# Side-chain variation in a minibinder against type II pantothenate kinase

The target is the type II pantothenate kinase of Oceanobacillus iheyensis, whose enzyme family catalyses the first step of coenzyme A synthesis. The site comprises a helix, the loops near it and neighbouring strands.

Target sequence: MKRIGIDAGGSLVKVAYEEHGKMHLKTYSSHKMEEVIQWLKTLSPYASFHITGGRSRELNLEGYRVYTIPEFKAIMEGTSYLLHQERKLPKSDYLLVNIGTGTSIFYNENRIAGTGIGGGLLTGLGELLTKESSYTQLIQMAKQGDRTKSDLMVRDIYKDSTSPIDETLTAANFGKVGLDPSNSKEDQMAALIQLIGETILLISHGAAQSVKTSQIVFIGGTLTNNQPLQRVFLHFQEQMNYTATFLNNGGHAGAIGAMLSS

Starting minibinder, 89 residues: MYSMRAIADGKLSKMSREEQLAVVDKQLEKLRKMLESGFDLEDDPEGRERAKRLYRALAELRKAIGDGRYSEELDKKVIDLFKEDDEAN

Folding the sequences together gives this model.
């Protein structure tokens, strides 16, 4: 093993390396960052380290060859690799939306927008709402919930009347929480993911329109096993005239791109 | 000083027996911890197998040093494990 890519994020450390022509992808809690580094050093004494991410300066790699890769370059290179590997390359240019702890939006090798809304909000508010701190458990709760018991829907306002807009749209996120006594923590968790997804989508769609593309590639660790979030982005494709692309290994785009960059 | 790189660079041959034992024992301790309660080993079976192979090679080396049978050929067995990993690049 000669090159090791590390994406040192706010909550997760992602690792990528190639061995015998095969890409290996690993994920660790950022609380374990020092242990991860000791592990990699012990198993790969000749490795060069290609590092990126907001916490990359915390990595203790004294005595090794270290290449620090700008986060945007790592994300773009890794996304290009994954689009080809997964055979999902869009037919035209595309907007790249990276949903990590926060969200960054890229076009033509430039970061053109960003928001603090992402996986950090999901786990932070998720824990406040449910007392559950595990990302995986929060997603399972959301899958079991009905967000329409927590969100005020357009159909709730117009009932039997003809609605001037699509009745399935959200009129007010969390607008029913105090009104419906059957509202569960699972329902609230589903509504939280809906809120996050709708907000990211509106920002992303606005950016896509400004650069005149209908192709949006969504990556980042917050999409991992997060079908509720993916469903939000898929739902609006026809109404808002865009195509959403997801990458199976999109959470490792930064680590892969760092490893591939020199 | 007590890194795996010192072994991989073939520097044991330039050390006293006491220094050789200190370096190898430190690396065996790290590998043992990784294998027993290891960080995320269930999701990295290839890394686990490499750690096992390396542990066995270092344990053989450690025994030879302790018995006064150290040789550079024993170093080469450890060094060659890292060369196998490098041939993919």

The target's helix presents Trp39, Thr42 and Leu43, and this largely nonpolar surface continues into loops bearing Pro45, Tyr46 and Tyr64. A more polar region includes Glu19, His20, His24 and Lys26. All structures and binding effects described here are computed rather than measured, and may be mistaken.

## 1. Binder positions 4 and 88

Swapping methionine 4 to threonine and alanine 88 to histidine gives a worse predicted binder. In the starting design, Met4 rests against target Pro45 and Ala88 against target His20. Threonine may be too short to keep the first contact, or histidine too bulky for the second, but the variant cannot be placed reliably enough to tell. The starting design remains the current lead.

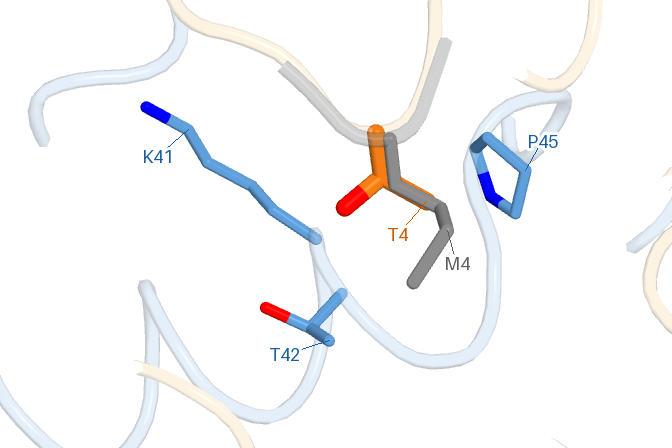
Methionine 4 to threonine, with the old side chain in gray, the new one in orange, and target Lys41, Thr42 and Pro45 in blue. Here and below, any dashes link polar atoms that lie close in one sampled model; the description keeps to bonds found in a majority of the models.

## 2. Binder positions 8 and 43

In a word, the predicted effect of alanine 8 to serine with aspartate 43 to lysine is neutral. Serine, scarcely larger than alanine, keeps the packing against target Pro45 and Tyr46 and the backbone hydrogen bond to that tyrosine. Binder position 43 loses its backbone hydrogen bond to target Lys26, but binder Glu46 gains a salt bridge to the same lysine, which may compensate. Neither swap is kept.

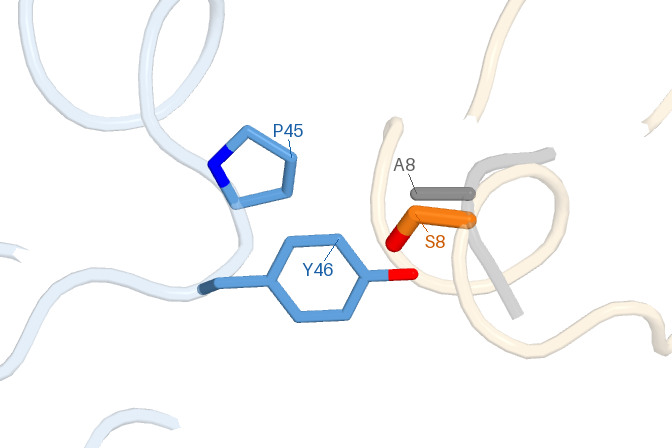
Alanine 8 to serine, beside target Pro45 and Tyr46.

## 3. Binder positions 5 and 88

For arginine 5 to histidine with alanine 88 to asparagine, modelled binding is steady. Arginine hydrogen-bonds to the backbone of target Pro45 and Gly63 and lies against Tyr64; histidine keeps the bond to Pro45 and still touches the same residues. Binder Asn88 adds a hydrogen bond to target His20, while the binder's loop loses contacts with target Lys26 and Tyr28. Gains and losses seem to cancel, and the current lead stands.

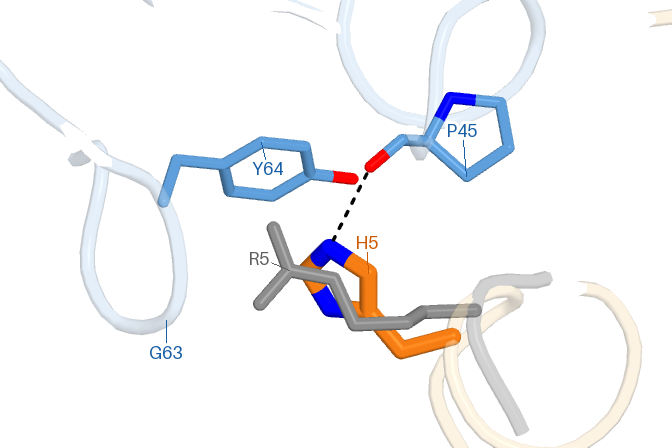
Arginine 5 to histidine, beside target Pro45, Gly63 and Tyr64.

## 4. Binder positions 5 and 50

With arginine 5 to glutamate and arginine 50 to leucine, the predicted interaction suffers. Glutamate cannot donate the hydrogen bonds that binder Arg5 offers the target backbone, and leucine cannot reproduce the salt bridge from binder Arg50 to target Glu19. Either loss could matter, although no dependable structure of the variant is available to show it. Both swaps are set aside.

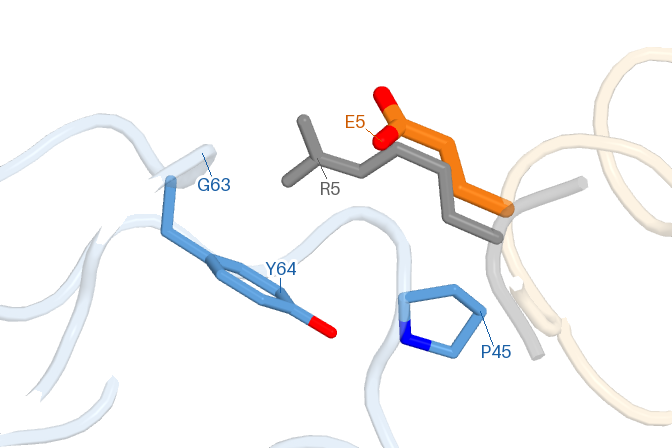
Arginine 5 to glutamate, with target Pro45, Gly63 and Tyr64.

## 5. Binder positions 8 and 34

With alanine 8 to isoleucine and methionine 34 to phenylalanine in place, the binder is expected to match the current lead. Its Ile8 still meets target Pro45 and Tyr46, though without the backbone hydrogen bond. Its Phe34 touches only target Trp39, whereas the flexible methionine also reaches Leu43. The added nonpolar bulk brings no evident advantage and is not carried forward.

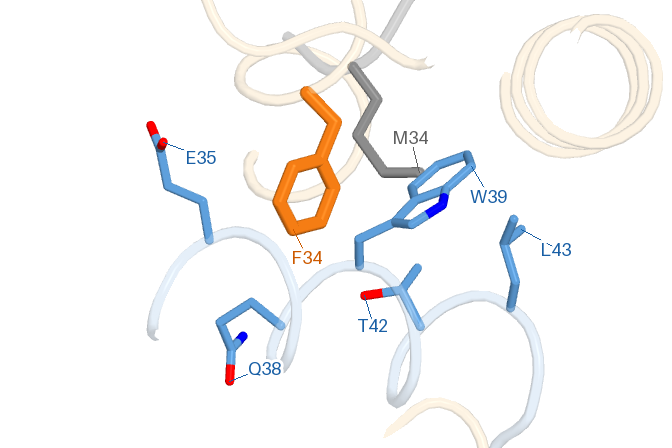
Methionine 34 to phenylalanine, near target Gln38, Trp39, Thr42 and Leu43.

## 6. Binder positions 30 and 46

The computed consequence of lysine 30 to isoleucine with glutamate 46 to tyrosine is strengthened binding. The lysine only grazes target Gln38 and Thr42, whereas isoleucine settles against Thr42, whose methyl group suits a nonpolar partner. Binder Glu46 hydrogen-bonds to target His24 but sits near the like charge of Glu19. Tyrosine removes that repulsion, hydrogen-bonds to target Glu19 and lies against both it and His20. Either swap could account for the gain, and both enter the current lead.

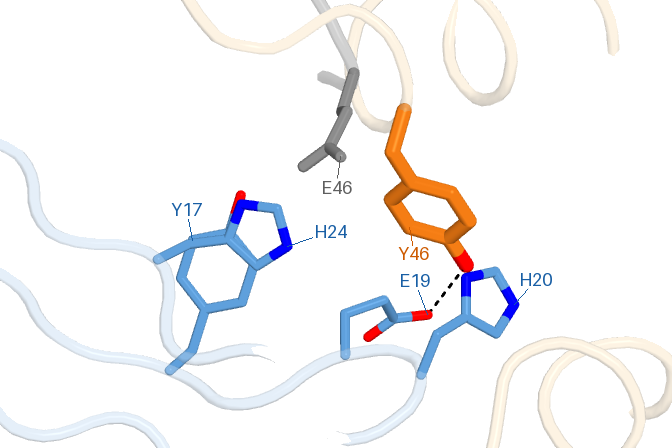
Glutamate 46 to tyrosine, with target Tyr17, Glu19, His20 and His24.

## 7. Binder positions 27 and 31

Glutamine 27 to aspartate with leucine 31 to valine yields a binder predicted to be worse. Both original residues engage target Thr42, glutamine by a hydrogen bond and leucine by packing. Aspartate finds no lasting contact, valine hardly reaches the threonine, and the binder shifts on the target. The shorter side chains probably fail to span the gap, and neither is retained.

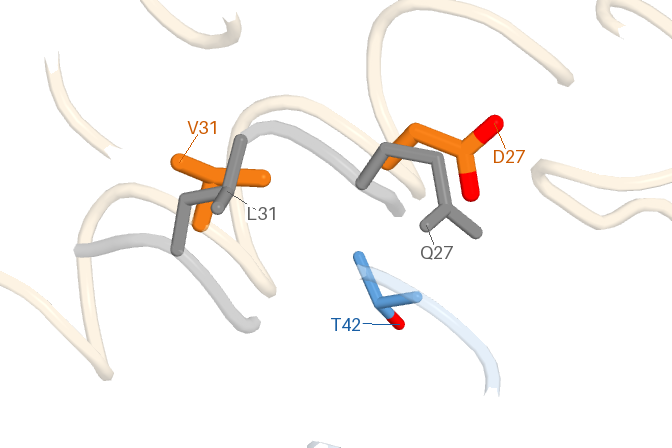
Leucine 31 to valine and glutamine 27 to aspartate, beside target Thr42.

## 8. Binder positions 5 and 40

Summed up in a word, the prediction for arginine 5 to leucine with aspartate 40 to glutamate is better. Leucine gives up arginine's hydrogen bonds to the target backbone and lies against Gly63 and Tyr64, suggesting that nonpolar contact is sufficient here. At binder position 40, aspartate only brushes target Tyr28, while the longer glutamate packs against it and forms a salt bridge with target Lys32. Both swaps join the current lead, their separate contributions unresolved.

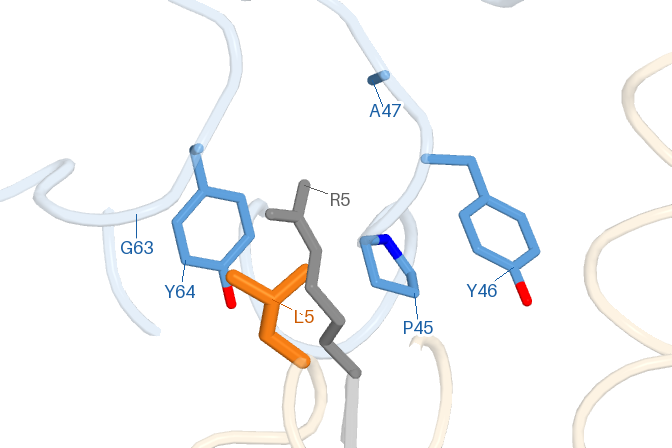
Arginine 5 to leucine, among target Pro45, Tyr46, Gly63 and Tyr64.

## 9. Binder positions 54 and 82

For leucine 54 to valine with phenylalanine 82 to tyrosine, computed binding holds steady. The smaller valine loses leucine's contact with target Leu43. Tyrosine preserves the ring's packing against target Leu43, Pro45 and Tyr46 and adds a hydrogen bond to the backbone of Thr42. One change may offset the other, and the current lead is unchanged.

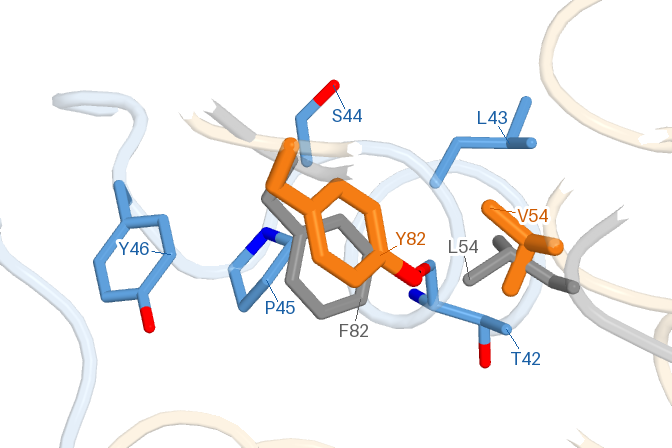
Phenylalanine 82 to tyrosine and leucine 54 to valine, with target Thr42, Leu43, Pro45 and Tyr46.

## 10. Binder positions 40 and 46

With glutamate 40 to aspartate and tyrosine 46 to asparagine, the modelled interaction benefits. Binder position 40 exchanges its contacts with target Tyr28 and Lys32 for a backbone hydrogen bond to Lys26. Asparagine gives up the tyrosine's hold on target Glu19 and His20 and finds no stable partner. These local changes do not explain the gain, although new packing of binder Ile30 on target Trp39 and binder Phe39 on target Tyr28 may contribute. This variant becomes the current lead.

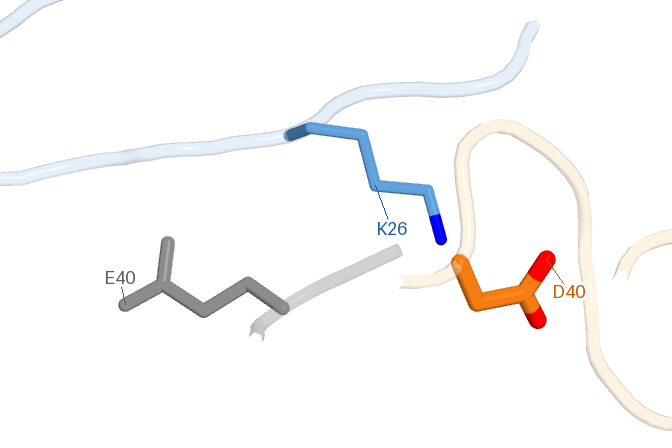
Glutamate 40 to aspartate near target Lys26, with the old binder superimposed on the new pose.

## 11. Binder positions 4 and 41

With methionine 4 to phenylalanine and leucine 41 to arginine in place, the binder is predicted to fall far short of the current lead. Its Met4 ordinarily fits against target Thr42 and Pro45, where a rigid ring may be hard to accommodate. Its Leu41 lightly touches target Tyr17 and Lys26, so arginine could bring positive charges together. Both explanations are tentative because the variant's placement is uncertain, and the swaps are dropped.

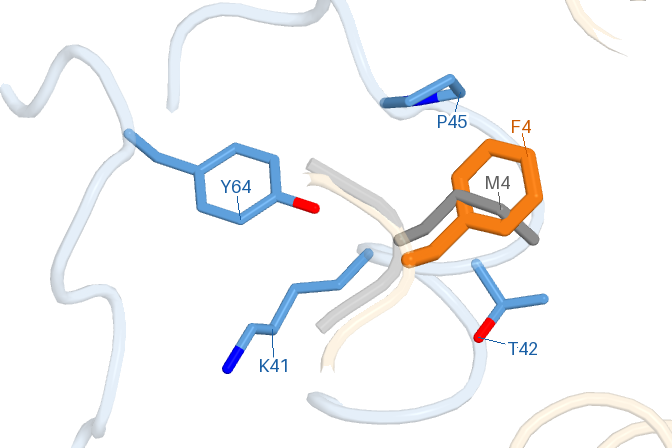
Methionine 4 to phenylalanine, with target Lys41, Thr42, Pro45 and Tyr64.

## 12. Binder positions 31 and 34

The predicted consequence of leucine 31 to histidine with methionine 34 to serine is greatly weakened binding. Histidine, like leucine, touches target Thr42. Serine stays against target Trp39 and hydrogen-bonds to Gln38 and Thr42, but lacks methionine's contact with Leu43, and the binder changes position. The new hydrogen bonds, which must compete with water, are probably poor compensation for lost nonpolar packing. The current lead stands.

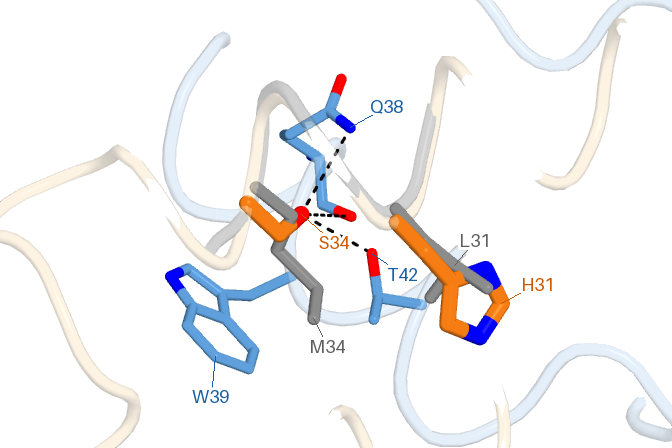
Methionine 34 to serine and leucine 31 to histidine near target Gln38, Trp39 and Thr42, with the old binder overlaid on the new pose.

## 13. Binder positions 41 and 78

Leucine 41 to glutamate with valine 78 to methionine makes a far worse binder in the prediction. Glutamate loses leucine's faint contact with target Tyr17 and Lys26, and neither residue at binder position 78 engages the target consistently. Binder Asp40 also loses its backbone hydrogen bond to target Lys26. The contacts alone do not explain so large a decline, which might reflect a disturbance of the binder's own loop or core. Neither swap is kept.

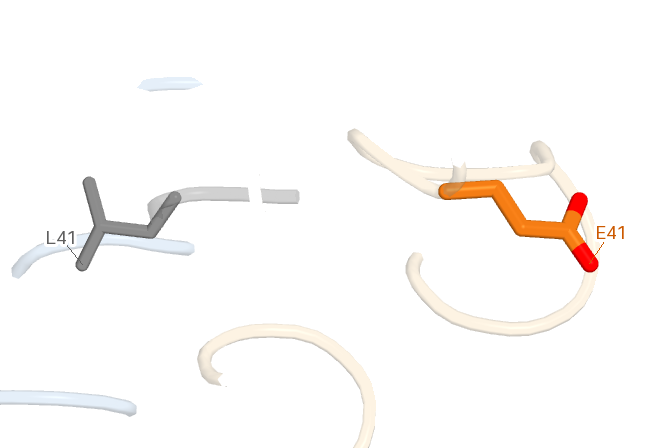
Leucine 41 to glutamate, with the old binder superimposed on the new pose and no target residue near enough to draw.

## 14. Binder positions 46 and 54

In a word, predicted binding after asparagine 46 to tyrosine and leucine 54 to tryptophan is better. Tyrosine restores the packing against target Glu19 and His20 that asparagine lacks. Leucine only skims target Thr42 and Leu43 in the current lead, whereas the broad tryptophan ring rests on Leu43 and Pro45. Both aromatic residues plausibly cover more of the target, though neither is tested alone, and both are carried forward.

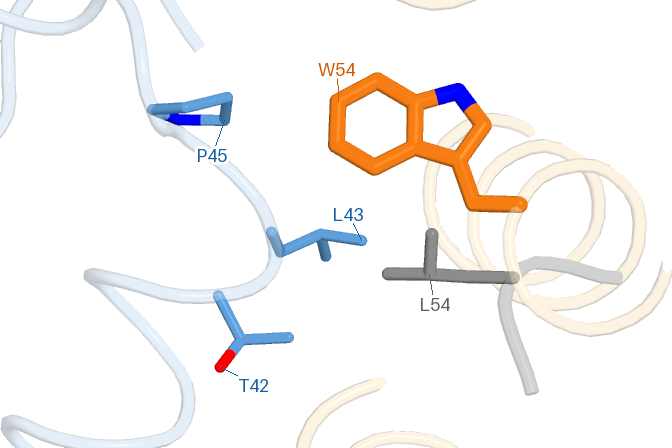
Leucine 54 to tryptophan, beside target Thr42, Leu43 and Pro45.

## What the target asks of a binder

The variant from trial 14 is the best overall, with a confidently modelled interface and far better predicted binding than the starting design. It differs from that design by carrying Leu5, Ile30, Tyr46 and Trp54.

Final sequence: MYSMLAIADGKLSKMSREEQLAVVDKQLEILRKMLESGFDLEDDPYGRERAKRWYRALAELRKAIGDGRYSEELDKKVIDLFKEDDEAN

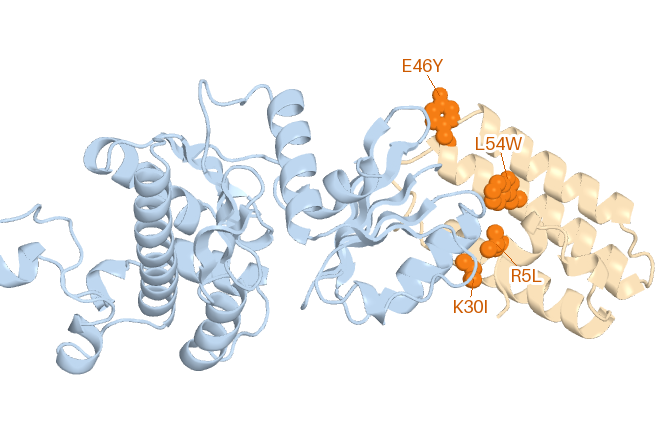
The final complex, with the target in pale blue, the binder in pale orange, and side chains that differ from the start as orange spheres.

The predictions favor nonpolar side chains long enough to cover the target's helix and adjoining loops. Binder Ile30, Leu31 and Met34 cover the patch formed by target Trp39, Thr42 and Leu43, with binder Gln27 hydrogen-bonding to the threonine. Binder Met4, Ala8, Trp54 and Phe82 gather around target Pro45 and Tyr46, while binder Leu5 meets target Gly63 and Tyr64.

In the polar region, the favored design pairs binder Arg50 with target Glu19, and binder Asp40 and Asp43 with target Lys26 through a backbone hydrogen bond and a salt bridge respectively. Binder position 46 appears to suit an uncharged residue, since both tyrosine and asparagine occur in improved variants.

Because every swap is tested in a pair, the cautions also apply to pairs. The predictions disfavor shortening binder positions 27 and 31, making 31 and 34 polar, and combining glutamate at 5 with leucine at 50. Every variant that replaces binder Met4 or puts a charge in place of Leu41 also fares worse, so the predictions favor keeping both residues.